# Nanobody design against a cell wall-binding repeat protein

The target is a cell wall-binding repeat-containing protein from *Citroniella saccharovorans*.

Target sequence: MAGEDRFETAVKIAKEKFAGRESIFLANGHVFADALVISPVAGLLDMPILLTNADTAPKSLTEYIEEENIKAITAVGGQRMVSDKVLEELTK

Starting nanobody, numbered sequentially along the chain: QVQLVESGGGLVQAGASLRLSCAASGSIYDGKFSRMGWYRQAPGKQRELVAAIRLRSDGTNYADSVKGRFTISRDRAKNMVYLQMNSLKPEDTAVYYCNFREILGRTLEFSWGQGTQVTVSS

Folding the sequences together gives this model.
Amino acid sequence: MAGEDRFETAVKIAKEKFAGRESIFLANGHVFADALVISPVAGLLDMPILLTNADTAPKSLTEYIEEENIKAITAVGGQRMVSDKVLEELTK
Amino acid sequence: QVQLVESGGGLVQAGASLRLSCAASGSIYDGKFSRMGWYRQAPGKQRELVAAIRLRSDGTNYADSVKGRFTISRDRAKNMVYLQMNSLKPEDTAVYYCNFREILGRTLEFSWGQGTQVTVSS
């Protein structure tokens, strides 16, 4: 799976394999990314897993959320993994 | 989920004013991240934020294209959010959507209204 960074790679996978889903998981891209690159877990949950920095949402993520009309975003892990600032930014 | 109903759209001439209303039903909680706002989508374009208000602080945010012309406000007693739209331009023509956002635990949820059409003719 090719992309210029892991955040864009997660978006590409979500668009290719989970078109039309309205709910996503959001995970820390620096801790969780090694498990996600080829993740059978996303298939079992039938929800795409997108990646973020702990305190800032990457642009590719915010564009994906608007483009796919996402209605629910569930953060994986605690505040150190995905802070409330990221969730707040995603409400803009 | 909160249900949202927009009203106040219509056809007006450039330079006119309109006030959009959004009635919220269900329990509204003024949480730290609770936010209501207005988005718009013109034909062939992506939906864009127009104005938002944080429910706890009444802090507001506006798109650059509407600053000084549009004002978002809230009536807490009536569970209403308003968008006062002054000095309307043809480029303001769009379907306007009310939105409510809240964080419940570690989940961010979005609620959307059905939209109201605003058409500004020259």
């Amino acid at each position: 799976m090719a992309g210029e960074d892991r955040f864009e790679t997660a978006v590409k996978i979500a668009k290719e394999k989970f078109a039309g889903r309205e709910s996503i998981f959001l995970a820390n891209g620096h801790v969780f990314a090694d498990a996600l690159v080829i993740s059978p877990v996303a298939g079992l949950l039938d929800m795409p897993i997108l990646l973020t920095n702990a305190d800032t949402a990457p642009k590719s993520l915010t564009e994906y959320i608007e483009e796919e009309n996402i209605k629910a975003i569930t953060a994986v892990g605690g505040q150190r993994m995905v802070s409330d600032k990221v969730l707040e930014e995603l409400t803009k | 989920q909160v249900q949202l109903v927009e009203s106040g759209g219509g056809l007006v001439q450039a330079g006119a004013s309109l006030r959009l209303s959004c009635a919220a039903s269900g329990s509204i909680y003024d949480g730290k991240f609770s936010r209501m706002g207005w988005y718009r989508q013109a034909p062939g374009k992506q939906r864009e934020l127009v104005a938002a208000i944080r429910l706890r602080s009444d802090g507001t945010n506006y798109a650059d294209s509407v600053k000084g012309r549009f004002t978002i406000s809230r009536d807490r007693a009536k569970n209403m959010v308003y968008l006062q739209m002054n000095s309307l331009k043809p480029e303001d023509t769009a379907v306007y959507y009310c939105n409510f956002r809240e964080i419940l635990g570690r989940t961010l949820e979005f609620s959307w209204g059905q939209g109201t059409q605003v058409t500004v003719s020259s």

All structures and binding effects here, however plausible, are computed predictions rather than measurements.

## Variant 1

What happens when the binder takes Arg54 to Lys in CDR2, plus Arg106 to Asn and Thr107 to Ala in CDR3?

It is predicted to bind far more weakly, with no reliable pose. In the baseline, Arg106 forms a salt bridge with the target's Asp84 and hydrogen-bonds to its backbone at Ala75, Gly77, Gly78 and Val82. The short, neutral Asn probably cannot replace that network. Ala also lacks the hydroxyl Thr107 offers the target's Thr74, while Arg54 has no stable contact to lose.

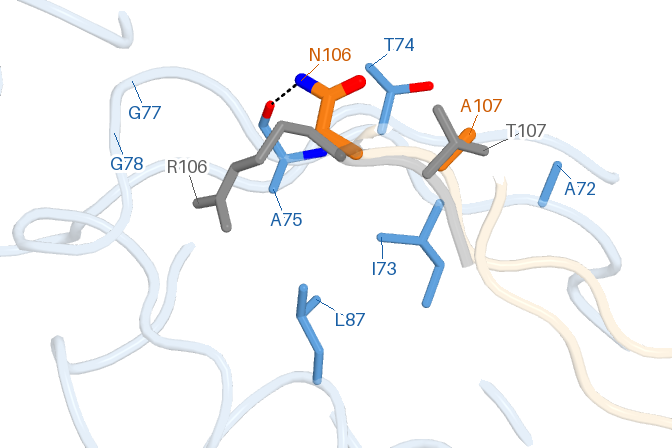
Arg106 to Asn and Thr107 to Ala near the target's Thr74, Ala75 and Gly77, with old side chains gray, new ones orange and target residues blue. Here and below, any dashes link polar atoms that lie close in one sampled model; only those that persist from model to model count as bonds in the text.

## Variant 2

What does Arg54 to Ala do on its own?

Predicted binding is essentially unchanged, and the baseline stays. Neither side chain makes a lasting contact with the target, which probably explains why trimming this CDR2 position matters so little.

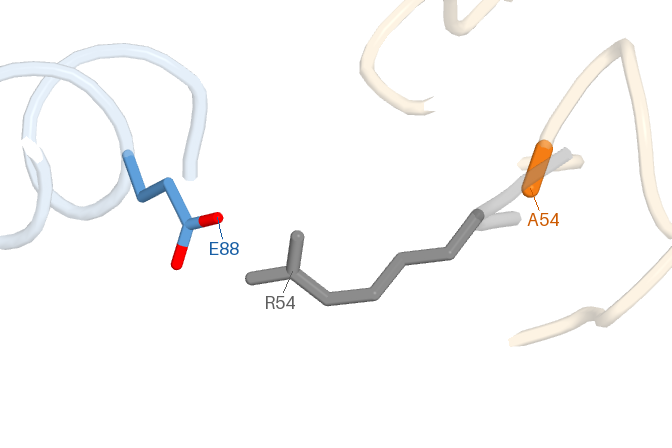
Arg54 to Ala beside the target's Glu88.

## Variant 3

How does CDR3 respond to Arg101 to His and Arg106 to Lys?

The modelled interface deteriorates, and the pose becomes uncertain. Baseline Arg101 rests against the target's Thr91 and hydrogen-bonds to the backbone of Thr91 and Lys92. His is shorter and mostly neutral. Lys keeps the charge at 106 but lacks arginine's broad fan of hydrogen-bond donors. Either swap could be responsible.

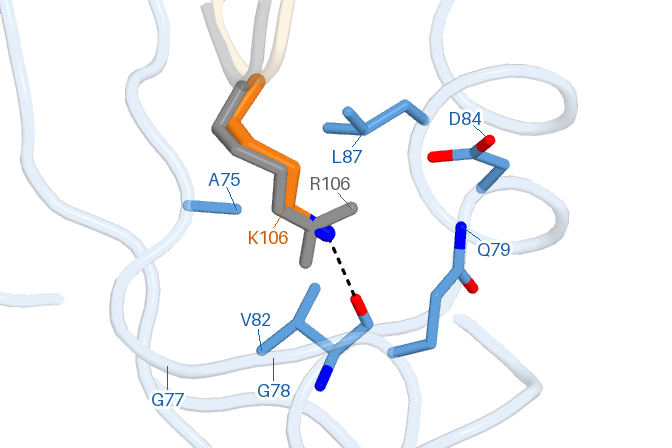
Arg106 to Lys near the target's Gly77, Gly78, Val82 and Asp84.

## Variant 4

What follows from Arg106 to Asp together with Leu108 to Tyr?

The result is a much poorer predicted binder that cannot be placed with confidence. Asp would bring a negative charge toward the target's Asp84. Binder Leu108 nestles against the target's Ile73, Leu87, Leu90 and Thr91, where a tyrosine ring may be too large. Repulsion and crowding are both plausible, and this pair cannot separate them.

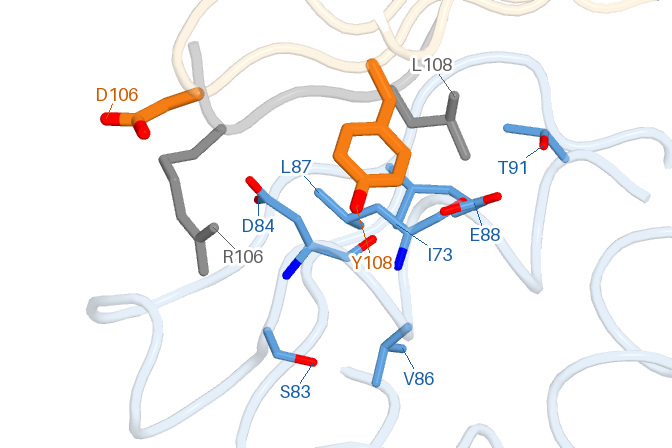
Leu108 to Tyr and Arg106 to Asp, overlaid on the baseline pose, with the target's Ile73, Asp84 and Leu87.

## Variant 5

How does the binder fare with Thr107 to Val and Phe110 to Tyr?

It is predicted to bind worse, without a dependable pose. Val resembles Thr in shape but has no hydroxyl to offer the target's Thr74. Binder Phe110 pairs backbone to backbone with the target's Lys71 and leans on Lys71 and Ile73, so Tyr may push a polar group into a greasy spot.

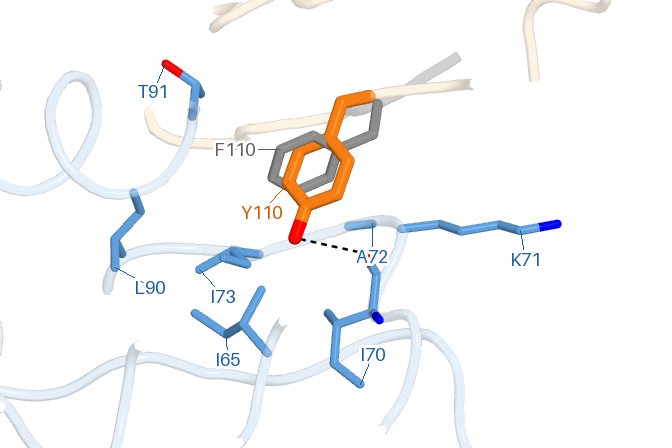
Phe110 to Tyr near the target's Ile65, Lys71 and Ile73.

## Variant 6

What comes of Phe33 to Ser in CDR1, combined with Arg101 to Tyr and Thr107 to Gln?

This is a poorer predicted binder, and its placement is unresolved. The swaps remove a ring lying against the target's Asp84 and Glu88, an arginine that bonds to the target's last two residues, and the short partner of its Thr74. No single loss can be assigned the blame.

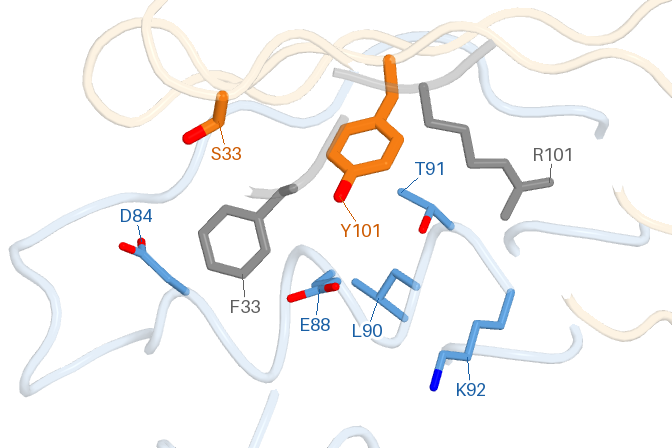
Arg101 to Tyr and Phe33 to Ser near the target's Asp84, Glu88, Thr91 and Lys92.

## Variant 7

What is the effect of Arg54 to Tyr alone?

The modelled interface holds about level, so the baseline remains. Like Arg and Ala, Tyr finds no persistent partner on the target, suggesting that position 54 contributes little in this setting.

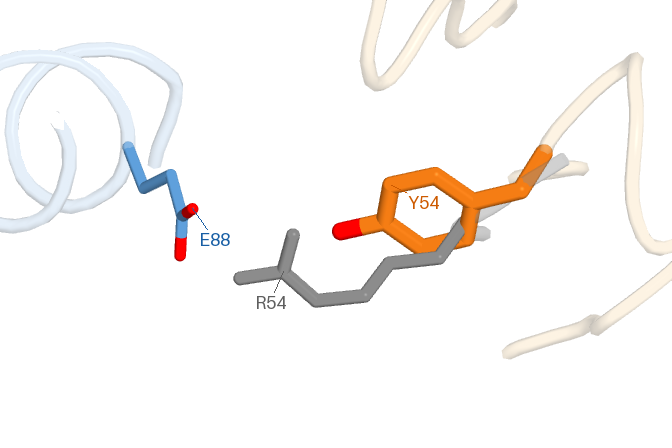
Arg54 to Tyr beside the target's Glu88.

## Variant 8

What does the charge reversal Glu102 to Arg do in CDR3?

The variant is predicted to bind more tightly and becomes the baseline. Neither residue touches the target consistently, so direct contacts do not explain the gain. Elsewhere, binder Lys32 gains a salt bridge with the target's Asp84, Arg101 bonds to the backbone of the target's Leu90, and Phe110 meets the target's Ile65. A more positive loop may suit this acidic face, or may settle differently.

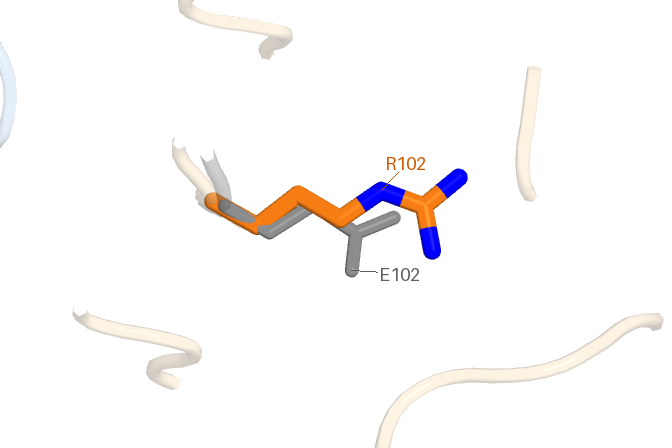
Glu102 to Arg, with no target residue near enough to show.

## Variant 9

What happens with Phe33 to Tyr, Leu108 to Thr and Phe110 to Ile together?

The modelled interface improves greatly, and all three swaps enter the baseline. Tyr33 keeps the contact with the target's Glu88, adds a hydrogen bond to it, and also lies against Thr91. Thr108 retains backbone pairing with the target's Ile73 and packing on Ile73 and Leu90, while trading contact with Leu87 and Thr91 for a hydrogen bond to the Leu87 backbone. Ile110 stays against the target's Lys71 and Ile73 but leaves Ile65.

Binder Arg47, in the framework, now engages the target's Glu66 and Asn69, and Arg54 bonds to the target's Thr91, although Arg101 loses its bond to that residue's backbone. Thr and Ile both favor extended strands and may help CDR3 lie along the target's strand, but the credit belongs to the set.

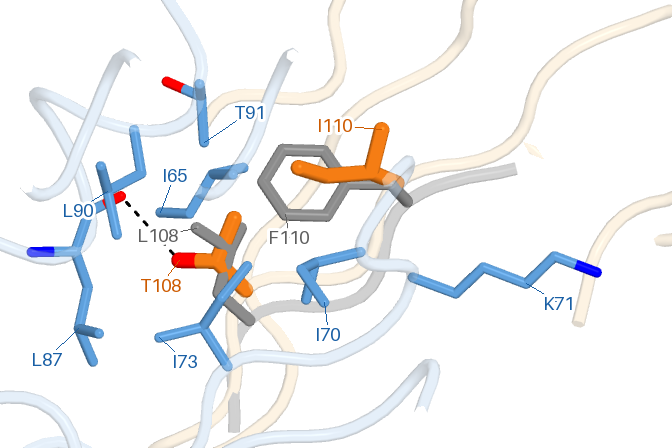
Leu108 to Thr and Phe110 to Ile against the target's Lys71, Ile73, Leu87 and Leu90.

## Variant 10

Where do Arg101 to Ile, Thr107 to Leu and Ile110 to Phe lead?

The design is predicted to bind much worse, and no trustworthy pose emerges. Baseline Arg101 now makes a salt bridge with the target's Glu66 and a hydrogen bond to the Leu90 backbone, neither of which an Ile side chain can supply. Leu107 cannot replace the hydroxyl facing the target's Thr74. Phe110 was tolerated earlier, so the polar losses are the likelier cause.

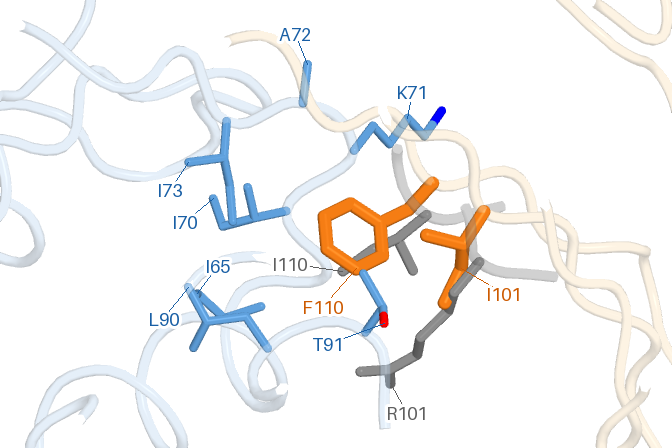
Ile110 to Phe and Arg101 to Ile near the target's Ile65, Ile73, Leu90 and Thr91.

## Variant 11

How do Arg54 to Ser, Thr107 to Ser and Ile110 to Trp work out?

The modelled interface deteriorates sharply, leaving the pose in doubt. Ser54 may be too short to reach the target's Thr91. Ser107 keeps a hydroxyl but loses a methyl group where Thr rests on the target's Ala72 and Thr74. Trp110 may crowd the target's Lys71 and Ile73. Any of these could contribute.

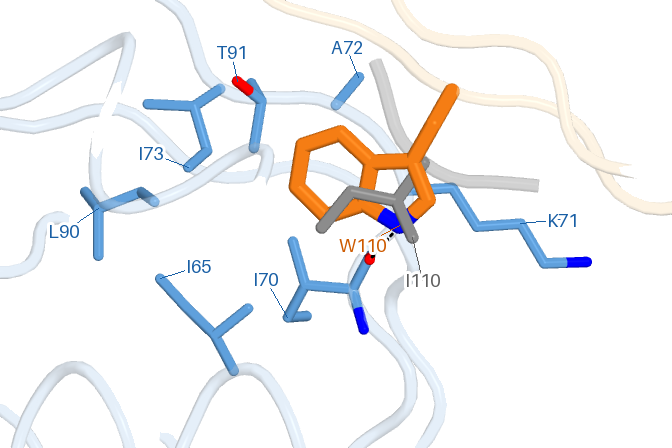
Ile110 to Trp near the target's Ile65, Lys71 and Ile73.

## Variant 12

What results from Tyr33 to Leu, Arg54 to Lys and Ile110 to Arg?

Binding is predicted to be weaker. Leu33 still touches the target's Glu88 but makes no hydrogen bond, and Lys54 loses the target's Thr91. Arg110 keeps its backbone pairing and gains a salt bridge with the target's Glu66, but gives up packing on Lys71 and Ile73. Meanwhile, binder Arg47 loses its own bridge to Glu66, and Arg35 its bonds to the target's C-terminal backbone. The new salt bridge may simply displace an existing one.

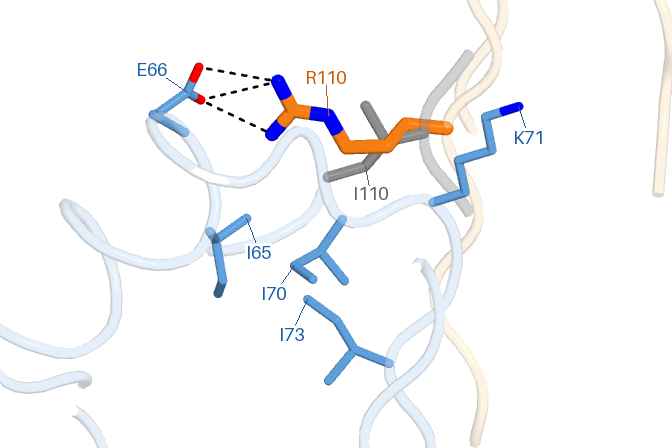
Ile110 to Arg near the target's Glu66, Lys71 and Ile73.

## Variant 13

What do Tyr33 to Arg, Arg102 to Ile and Arg106 to Gly produce?

They give a far poorer predicted binder in a different pose. Arg33 loses Tyr's contacts with the target's Glu88 and Thr91, and Ile102 has no stable partner where Arg only grazed Thr91. Gly106 bonds through its backbone to the target's Gly77 and Gly78, but the links to Ala75, Val82 and Asp84 vanish. Losing that anchor may be what lets the binder shift.

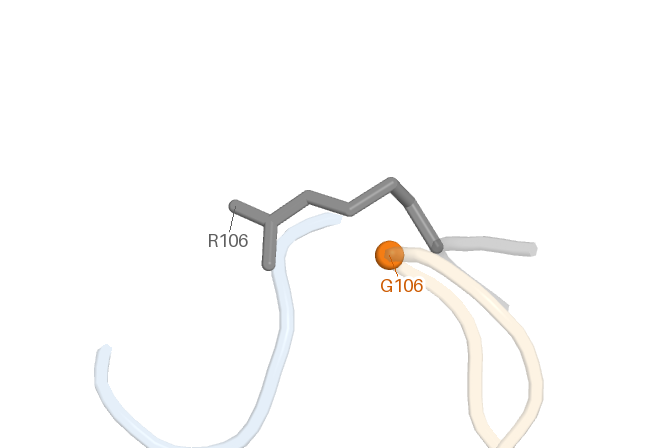
Arg106 to Gly, with the baseline overlaid on the variant's pose and no target residue near enough to show.

## Variant 14

How does CDR1 take Tyr33 to Ser and Ser34 to Asn?

The variant is predicted to bind better, and both swaps join the baseline. Ser33 still touches the target's Thr91 but lets go of Glu88, and position 34 has no regular contact before or after. Binder Arg35 loses a bond to the target's Lys92, while Thr108 and Ile110 shed some packing. The contacts do not explain the gain, though the ring at 33 appears dispensable here.

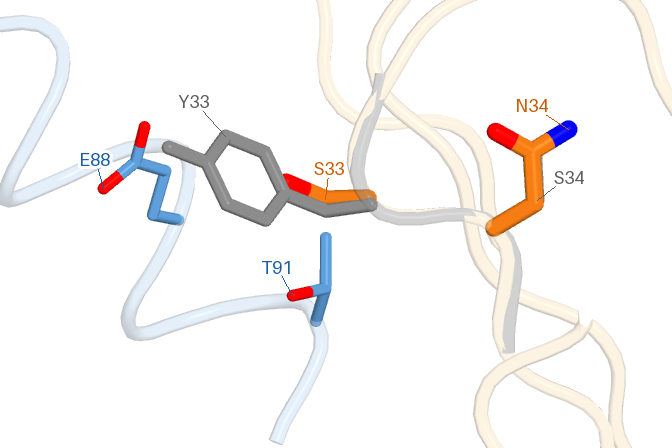
Tyr33 to Ser and Ser34 to Asn near the target's Glu88 and Thr91.

## Variant 15

What happens when Tyr29 to Phe and Lys32 to Glu in CDR1 accompany Thr108 to Leu?

Predicted binding becomes much weaker. Position 29 stays out of contact. Glu32 forfeits the salt bridge with the target's Asp84 and may repel it. Leu108 adds packing on the target's Ile73 but loses the hydrogen bond to the Leu87 backbone. Binder Tyr39 picks up a bond to the target's Glu66, while Arg47 loses its salt bridge there. The lost polar links probably outweigh the gains.

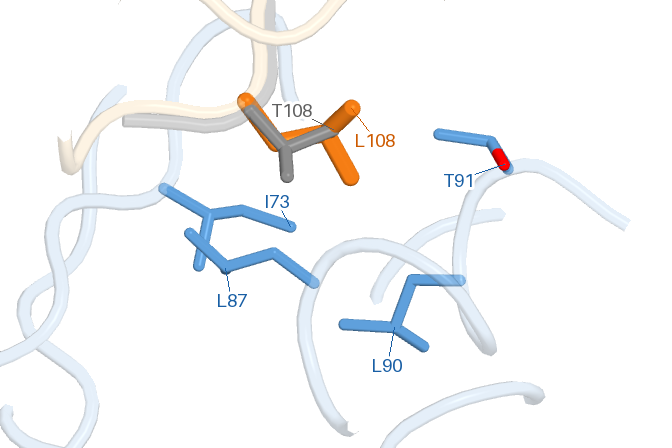
Thr108 to Leu among the target's Ile73, Leu87, Leu90 and Thr91.

## Variant 16

What does Arg106 to Ile do by itself?

The binder is predicted to bind far worse, and it adopts another pose. Ile106 lies against the target's Gly77 and makes backbone bonds to Gly77 and Gly78, but loses Ala75, Val82 and the Asp84 salt bridge. This lone swap supports Arg106 as an anchor whose reach, charge and hydrogen bonds a hydrophobic side chain cannot replace.

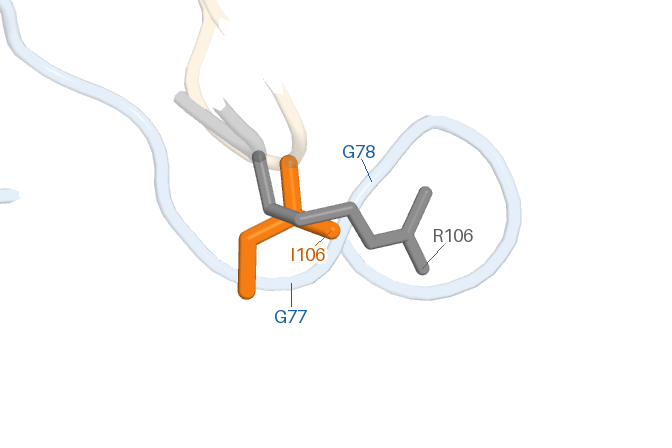
Arg106 to Ile near the target's Gly77 and Gly78, with the baseline overlaid on the variant's pose.

## What this target wants

Variant 14 is the best overall, a far better predicted binder than the start, with a confidently modelled interface. It carries Phe33 to Ser, Ser34 to Asn, Glu102 to Arg, Leu108 to Thr and Phe110 to Ile.

Final sequence: QVQLVESGGGLVQAGASLRLSCAASGSIYDGKSNRMGWYRQAPGKQRELVAAIRLRSDGTNYADSVKGRFTISRDRAKNMVYLQMNSLKPEDTAVYYCNFRRILGRTTEISWGQGTQVTVSS

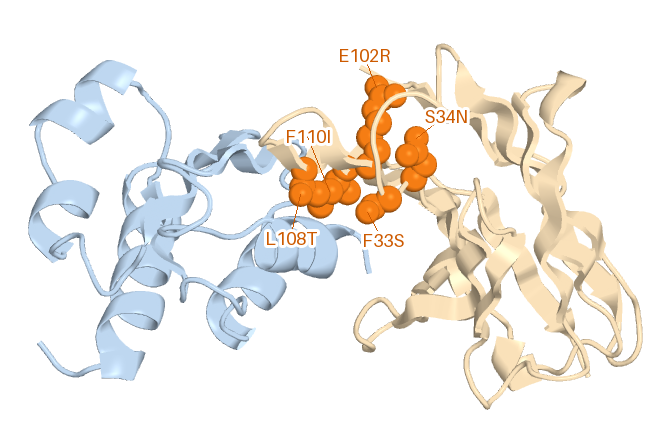
The final complex, with the target pale blue, the binder pale orange and side chains that differ from the start as orange spheres.

The predictions favor a CDR3 that pairs with the target's strand at Lys71, Ile73 and Ala75, anchored by Arg106 against the target's Asp84 and nearby backbone. Along that stretch, they favor compact, branched side chains: Thr107 for the target's Thr74, Thr108 for its Leu87 backbone, and Ile110 against its Ile73. Binder Ile103 adds hydrophobic contact with the target's helix at Leu87, Glu88 and Thr91.

Around this core, the models favor positive charge: Lys32 facing the target's Asp84, Arg47 and Arg101 facing its Glu66, and Arg102 without a direct partner. Binder Arg35, Arg54 and a small Ser33 meet the target's Thr91.

The predictions argue most clearly against replacing Arg106. With less certainty, because the swaps came in groups, they also disfavor replacing Arg101 or Thr107, placing acidic residues near the target's Asp84, and putting bulky rings at binder positions 108 and 110.